# Changes to a minibinder against a Scalindua periplasmic heavy metal sensor

The target is a periplasmic heavy metal sensor from Scalindua.

Target sequence: MSARLKQVLYSVGIVGAMLLTSNVYSQPKGNNTNRHDQMREEMKAKMQEVFKQLDLSPEQEEQLQAHRKNHRGQTGEFREILKAKRETLKNELQKEELNMEEIYKIHNELKGLHSKKADHRLEGILEVRKILTAEQFRKFCELRKEMRSMKRKGKRKEFY

Starting binder sequence: EDEELDDLDEEIMEELEEQAEEILEDPDQSDEEIMEALVELMDEFIDKPAESGMYSEEALMERVMEFMVAFFFIFFFDFDDL

Structure prediction before any mutation:
């Protein structure tokens, strides 16, 4: 409740804070806006710390950034095409009389798209492997394994 | 340190992951826009579990931050399956 009240105050606070903070709140900005800025900077710092373990050169960092932008654009294209095809299949399945030929045609197109998406994913992995040395790539795989564990686990007794 | 995140609801973390995936898969967002959207999402998922009274805001912030760093790192290379 207090957390959701803070979120509501953020929404009102963008507009209302200009009206309400003109007198008392013109001093330290210790409310939700300040936390947001602190989280952004801390996330950047933590990301830098994780990537530091890979011992990347500036050239490798630049290449990885360029690779990610290119790869994400193509991933987004697959997502849009898959979404459209799934919607088309959903509409066919809702008809009073099913056109089985059309349904299987769309299904086969979806299978092909998933196969191309898997190829796209491998191509992305191989591009990273071309940028990183074999040792850096092995370290990246170790870090990725740790990150997957941290991402999935809500039950961490070791936080004490 | 009395930080008690070992029983954070798995359902809450799954919802966080689903929303984070939607942000990261948007082809039209720059890296800066993605970062900002993730920080906004983190704000929501700190406030939501804090309502239970079972978790400190600081511990939630640390857990959600670690999740997002880990998630963004994994997304950086798109390694969901091998």
């Amino acid at each position: 409740m207090s957390a959701r009240l803070k979120q509501v105050l953020y929404s009102v606070g963008i507009v209302g804070a200009m009206l309400l903070t003109s007198n008392v709140y013109s001093q330290p900005k210790g409310n939700n806006t300040n936390r947001h800025d602190q989280m952004r900077e801390e996330m950047k710092a933590k990301m830098q710390e994780v990537f530091k373990q890979l011992d990347l050169s500036p050239e490798q960092e630049e290449q990885l950034q360029a690779h990610r932008k290119n790869h994400r654009g193509q991933t987004g294209e697959f997502r849009e095409i898959l979404k459209a095809k799934r919607e088309t299949l959903k509409n066919e399945l809702q008809k009073e009389e099913l056109n089985m030929e059309e349904i299987y045609k769309i299904h086969n197109e979806l299978k092909g798209l998933h196969s191309k998406k898997a190829d796209h994913r491998l191509e992305g992995i191989l591009e990273v492997r071309k940028i990183l040395t074999a040792e850096q790539f092995r370290k990246f795989c170790e870090l990725r394994k740790e990150m997957r564990s941290m991402k999935r686990k809500g039950k961490r007794k070791e936080f004490y | 340190e009395d930080e008690e995140l070992d029983d954070l609801d798995e359902e809450i973390m799954e919802e966080l992951e689903e929303q984070a995936e939607e942000i990261l898969e948007d082809p039209d967002q720059s890296d800066e826009e993605i970062m900002e959207a993730l920080v906004e999402l983190m704000d929501e998922f700190i406030d939501k579990p804090a309502e239970s009274g079972m978790y400190s805001e600081e511990a939630l912030m640390e857990r959600v931050m670690e999740f997002m760093v880990a998630f963004f790192f994994i997304f950086f290379f798109d390694f969901d399956d091998l």

All structures and binding outcomes here come from computation, not from experiment.

## Candidate 1: E3S, D7P, E66L

Binder loop residues E3 and D7 have no lasting target contact, while E66 in helix 3 rests on target M150. Built from the starting design, this candidate is predicted to be by far the weaker binder, so the start remains the parent sequence.

No reliable bound arrangement emerges, and the effects of the three changes cannot be separated.

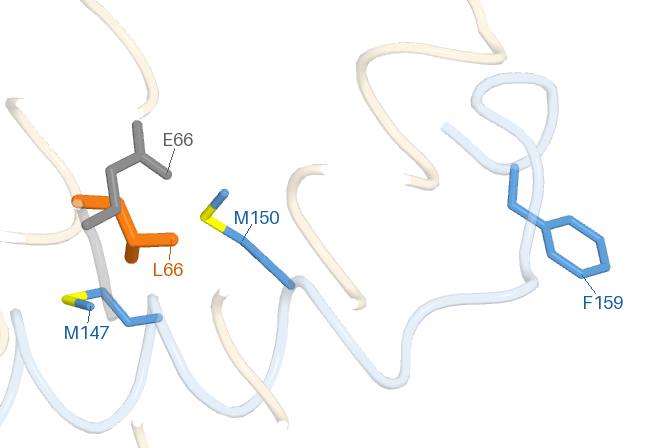
E66L with target M147, M150 and F159, showing the old side chain in gray, the new one in orange and target residues in blue. Only one of the repeated predictions is pictured each time, with dashes for its possible hydrogen bonds; some don't hold up in repeat predictions, and the text doesn't count them.

## Candidate 2: E36Y, L38K, A70D

In binder helix 2, E36 hydrogen-bonds to target H36 and pairs with target R40, while L38 grazes target M43. A70 in helix 3 sits against target M147, M150 and K151. With these changes, the interaction is expected to be strongly disfavoured, and none is kept.

The complex cannot be modelled with confidence. Losing a salt bridge or charging two nonpolar positions could each be responsible.

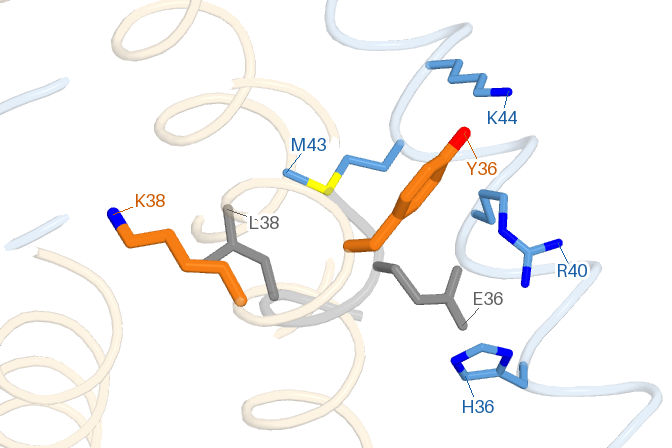
E36Y and L38K overlaid on the earlier pose, with target H36, R40, M43 and K44.

## Candidate 3: D47F

Binder D47 in helix 2 forms a salt bridge with target R35. The D47F candidate will presumably bind far more weakly than the parent sequence, which stays as it is.

The binder's placement becomes uncertain. Binder D43 and E57 also pair with target R35, and phenylalanine probably disrupts this acidic cluster.

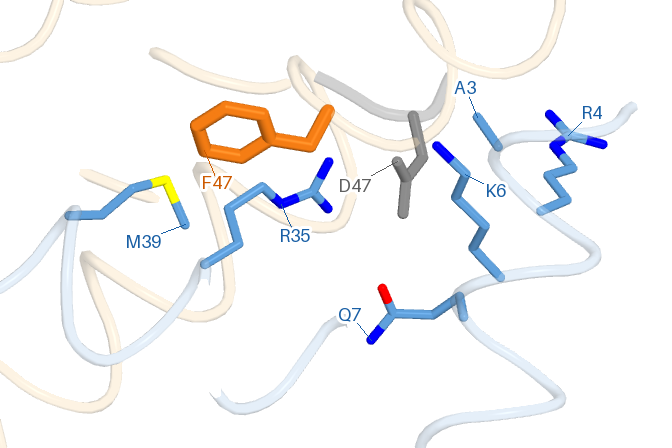
D47F overlaid on the earlier pose, with target residues including R35 and M39.

## Candidate 4: L5D, E25D, Q29L

Binder loop residue L5 brushes target F159, E25 in helix 1 lies against target R79, and loop residue Q29 has a backbone hydrogen bond with target R72. As a variant of the parent sequence, this is predicted to be about as effective a binder, and it is not adopted.

In a shifted pose, D5 has no lasting contact, D25 meets target G76 and pairs with target R79, and L29 retains the backbone bond. The changes may be individually mild or may offset one another.

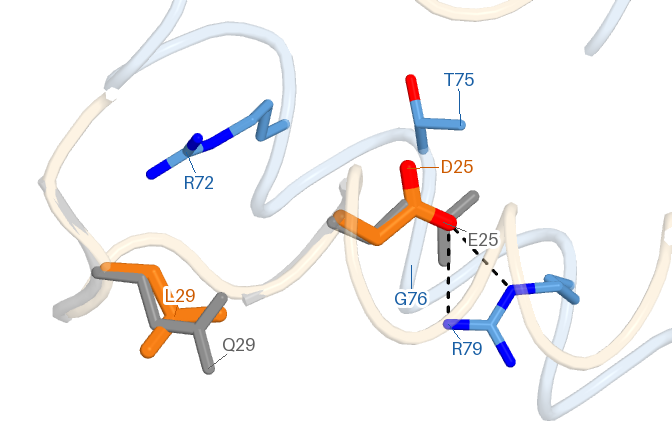
E25D and Q29L with target R72, T75, G76 and R79, the old binder overlaid on the new pose.

## Candidate 5: F72V

Binder F72 in helix 3 contacts target M43 and M47. Built from the parent sequence, F72V is computed to be the stronger binder and becomes the new parent.

V72 keeps both methionine contacts as the pose shifts. Binder E22 now reaches target R79, binder R63 hydrogen-bonds to the backbone of target K151, and binder E66 pairs with target K153, although binder F76 and F77 lose some packing. The smaller nonpolar side chain may let the helix settle more comfortably.

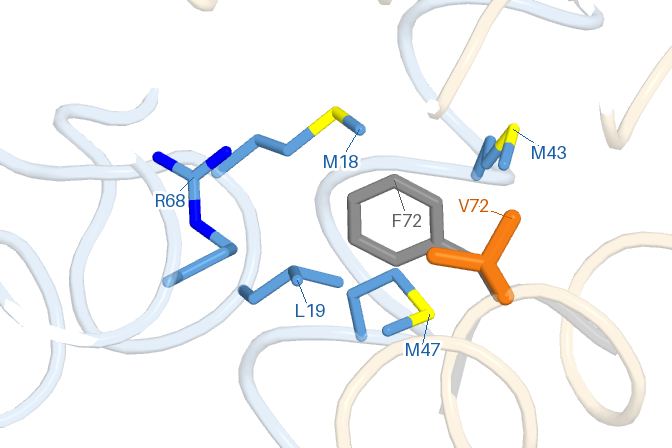
F72V with target residues including M43, M47 and R68.

## Candidate 6: E66I

Binder E66 in helix 3 touches target M150 and forms a salt bridge with target K153. Under E66I, binding is predicted to be heavily disfavoured, so glutamate stays.

No dependable pose is found. Both candidates with a nonpolar residue here fare badly, suggesting that an acid suits this lysine-rich stretch of the target, though only E66I tests the position alone.

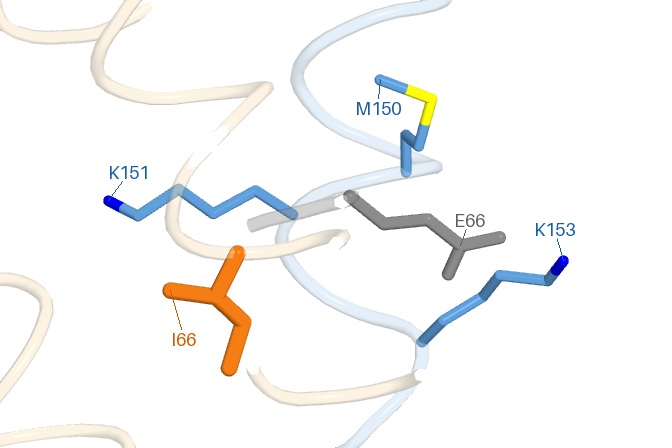
E66I overlaid on the earlier pose, with target M150, K151 and K153.

## Candidate 7: P27L

Binder P27, in the loop between helices 1 and 2, rests against target G73. P27L will presumably bind about on par with the parent sequence, and it is not carried forward.

L27 touches the same glycine. Binder M35 gains contact with target R40, while binder D31 and I34 lose interactions with target R72. Extra nonpolar bulk here seems to offer little.

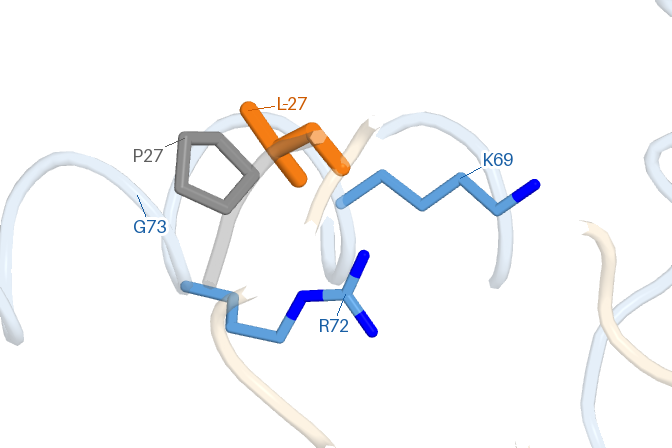
P27L with target K69, R72 and G73.

## Candidate 8: E22Q

Binder E22 in helix 1 lies against target R79 and forms a salt bridge with it. As a variant of the parent sequence, E22Q is modelled as a roughly equal binder, and the parent is retained.

Q22 only skims the arginine, but binder D80 gains a salt bridge with target R148 and binder I74 meets target K151. The original bridge may be dispensable, or these gains may compensate.

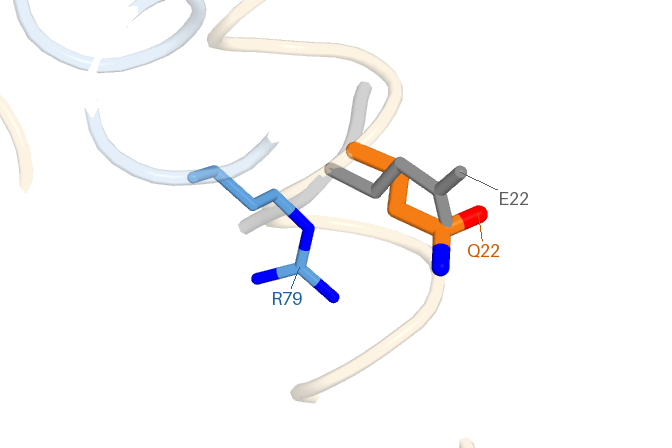
E22Q with target R79.

## Candidate 9: I34T, F75M, F76I

Binder I34 in helix 2 touches target R72. In helix 3, F75 has no persistent target partner and F76 leans on target R68. This candidate, built from the parent sequence, is predicted to be the stronger binder, and all three changes are kept.

The pose moves, leaving T34 scarcely in contact with target R72. M75 reaches target M47, I76 meets target M47, V50 and F51, and both make backbone hydrogen bonds with target R68. Binder M68 gains contact with target M39, E42 and K46. Slimmer side chains may fit this hydrophobic surface better, but no single change can be credited.

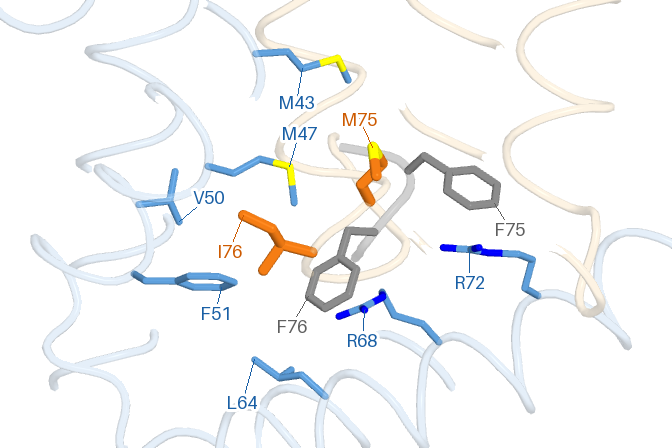
F75M and F76I with target residues including M47, V50, F51 and R68, the old binder overlaid on the new pose.

## Candidate 10: P27E

Binder loop residue P27 still sits against target G73. Under P27E, the interaction is expected to be favoured, and this becomes the parent sequence.

E27 keeps that contact and adds a backbone hydrogen bond with target R72. As the pose adjusts, binder L24 gains a backbone bond with target R68, while binder D78 loses its bond to the backbone of target R72. Since leucine brings no gain in an earlier parent, removing proline is probably not enough, and negative charge near the target's arginines may help.

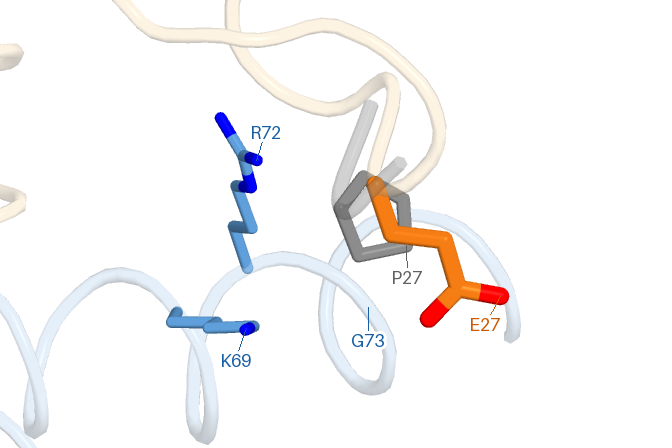
P27E with target K69, R72 and G73.

## Candidate 11: E27H, I46K, E57D

Binder loop residue E27 contacts target R72 and G73. I46 in helix 2 lies against target R35, with which E57 in helix 3 forms a salt bridge. This candidate will presumably bind much more weakly than the parent sequence and is set aside.

In the altered pose, H27 touches target G73 and G76 without the backbone bond, K46 moves to target M39, and D57 has no lasting partner. A disrupted grip on target R35 is a plausible cause, though the changes are not tested separately.

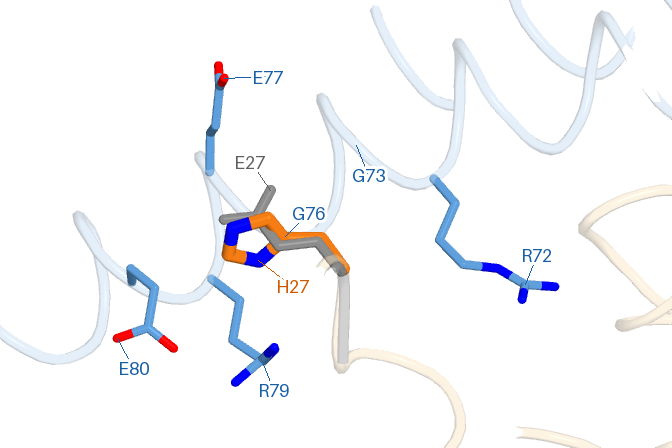
E27H with target residues including R72, G73 and G76, the old binder overlaid on the new pose.

## Candidate 12: F79I

Binder F79, in the C-terminal tail, nestles among target I125, V128, F137 and F140. As a variant of the parent sequence, F79I is predicted to be a far weaker binder, so phenylalanine stays.

I79 still meets target I125 and F140 and adds a backbone bond with target R144, but no longer reaches target V128 or F137. Binder E22 and D80 also lose salt bridges, to target K83 and R144 respectively. Isoleucine is probably too small to span this patch.

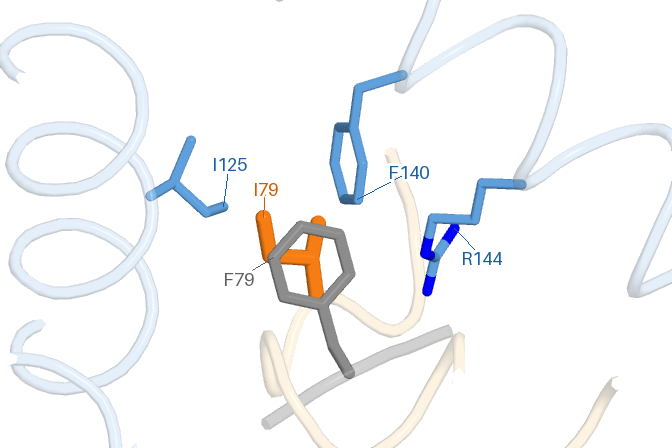
F79I with target I125, F140 and R144, the old binder overlaid on the new pose.

## Candidate 13: D2G

Binder D2, in the N-terminal loop, makes no consistent target contact. Built from the parent sequence, D2G is computed to be the weaker binder and is dropped.

G2 makes no such contact either. The pose shifts, with binder E66 gaining target M150 and binder L82 losing target F137, but local contacts do not explain the result.

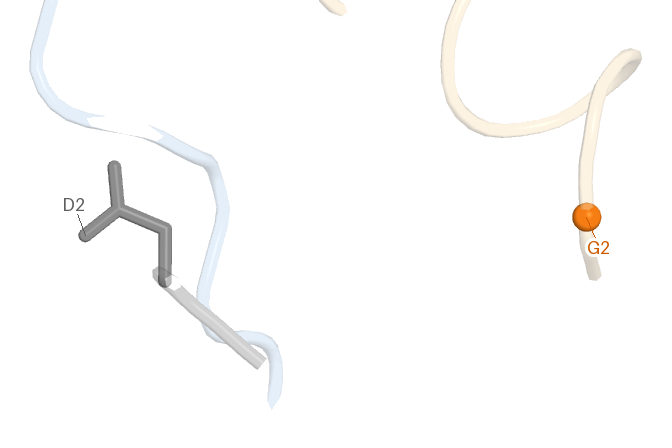
D2G with the old binder overlaid on the new pose and no target residue close enough to draw.

## Candidate 14: I46E

Binder I46 in helix 2 rests on target R35. Under I46E, the interaction is predicted to be strongly disfavoured, and the parent sequence stands.

No trustworthy pose results. An acid might seem suited to arginine, but it may crowd binder D43 and D47. Together with the candidate containing I46K, this suggests a preference for a nonpolar side chain over either charge.

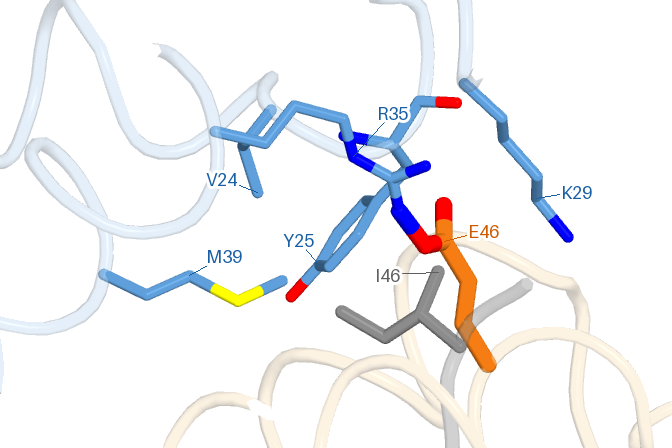
I46E with target residues including R35 and M39.

## Candidate 15: L38Q

Binder L38 in helix 2 makes only glancing contact with target M43. L38Q will presumably bind far more weakly than the parent sequence and is not kept.

Q38 has the same slight contact, yet the pose shifts, backbone bonds with target R68 and R72 rearrange, and binder D43 leaves target M39. Leucine may support the binder's own core, which would also fit the result for the candidate containing L38K.

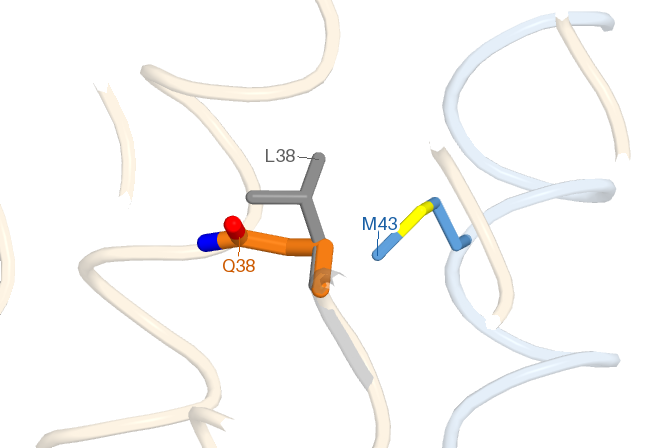
L38Q with target M43, the old binder overlaid on the new pose.

## The final design: P27E, I34T, F72V, F75M, F76I

Candidate 10 is the best overall. It is predicted to bind far better than the start, with a confidently modelled interface.

Final sequence: EDEELDDLDEEIMEELEEQAEEILEDEDQSDEETMEALVELMDEFIDKPAESGMYSEEALMERVMEFMVAFVFIMIFDFDDL

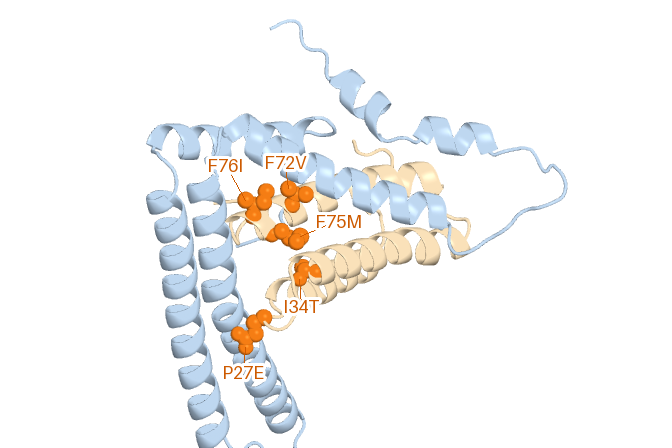
The whole final complex, with the target in pale blue, the binder in pale orange and side chains that differ from the start as orange spheres.

## What this target wants from a binder

The predictions favour a hydrophobic face on helix 3 and the tail. Binder M68, V72, F73, I76 and F77 cover a surface that includes target M43, M47, V50, F51 and F140. Size preferences are local: valine is favoured over phenylalanine at binder position 72, but phenylalanine over isoleucine at 79. Binder T34, M75 and I76 are supported only as a set.

Around this face, the models favour acids opposite target arginines. Binder D43, D47 and E57 surround target R35, while binder E36 and D31 pair with target R40 and R68 respectively. Glutamate is also preferred at binder positions 27 and 66.

The predictions argue against making binder positions 47 or 66 nonpolar, putting polar or charged residues at 38 or 46, and placing glycine at 2, even though positions 2 and 38 have little or no contact with the target.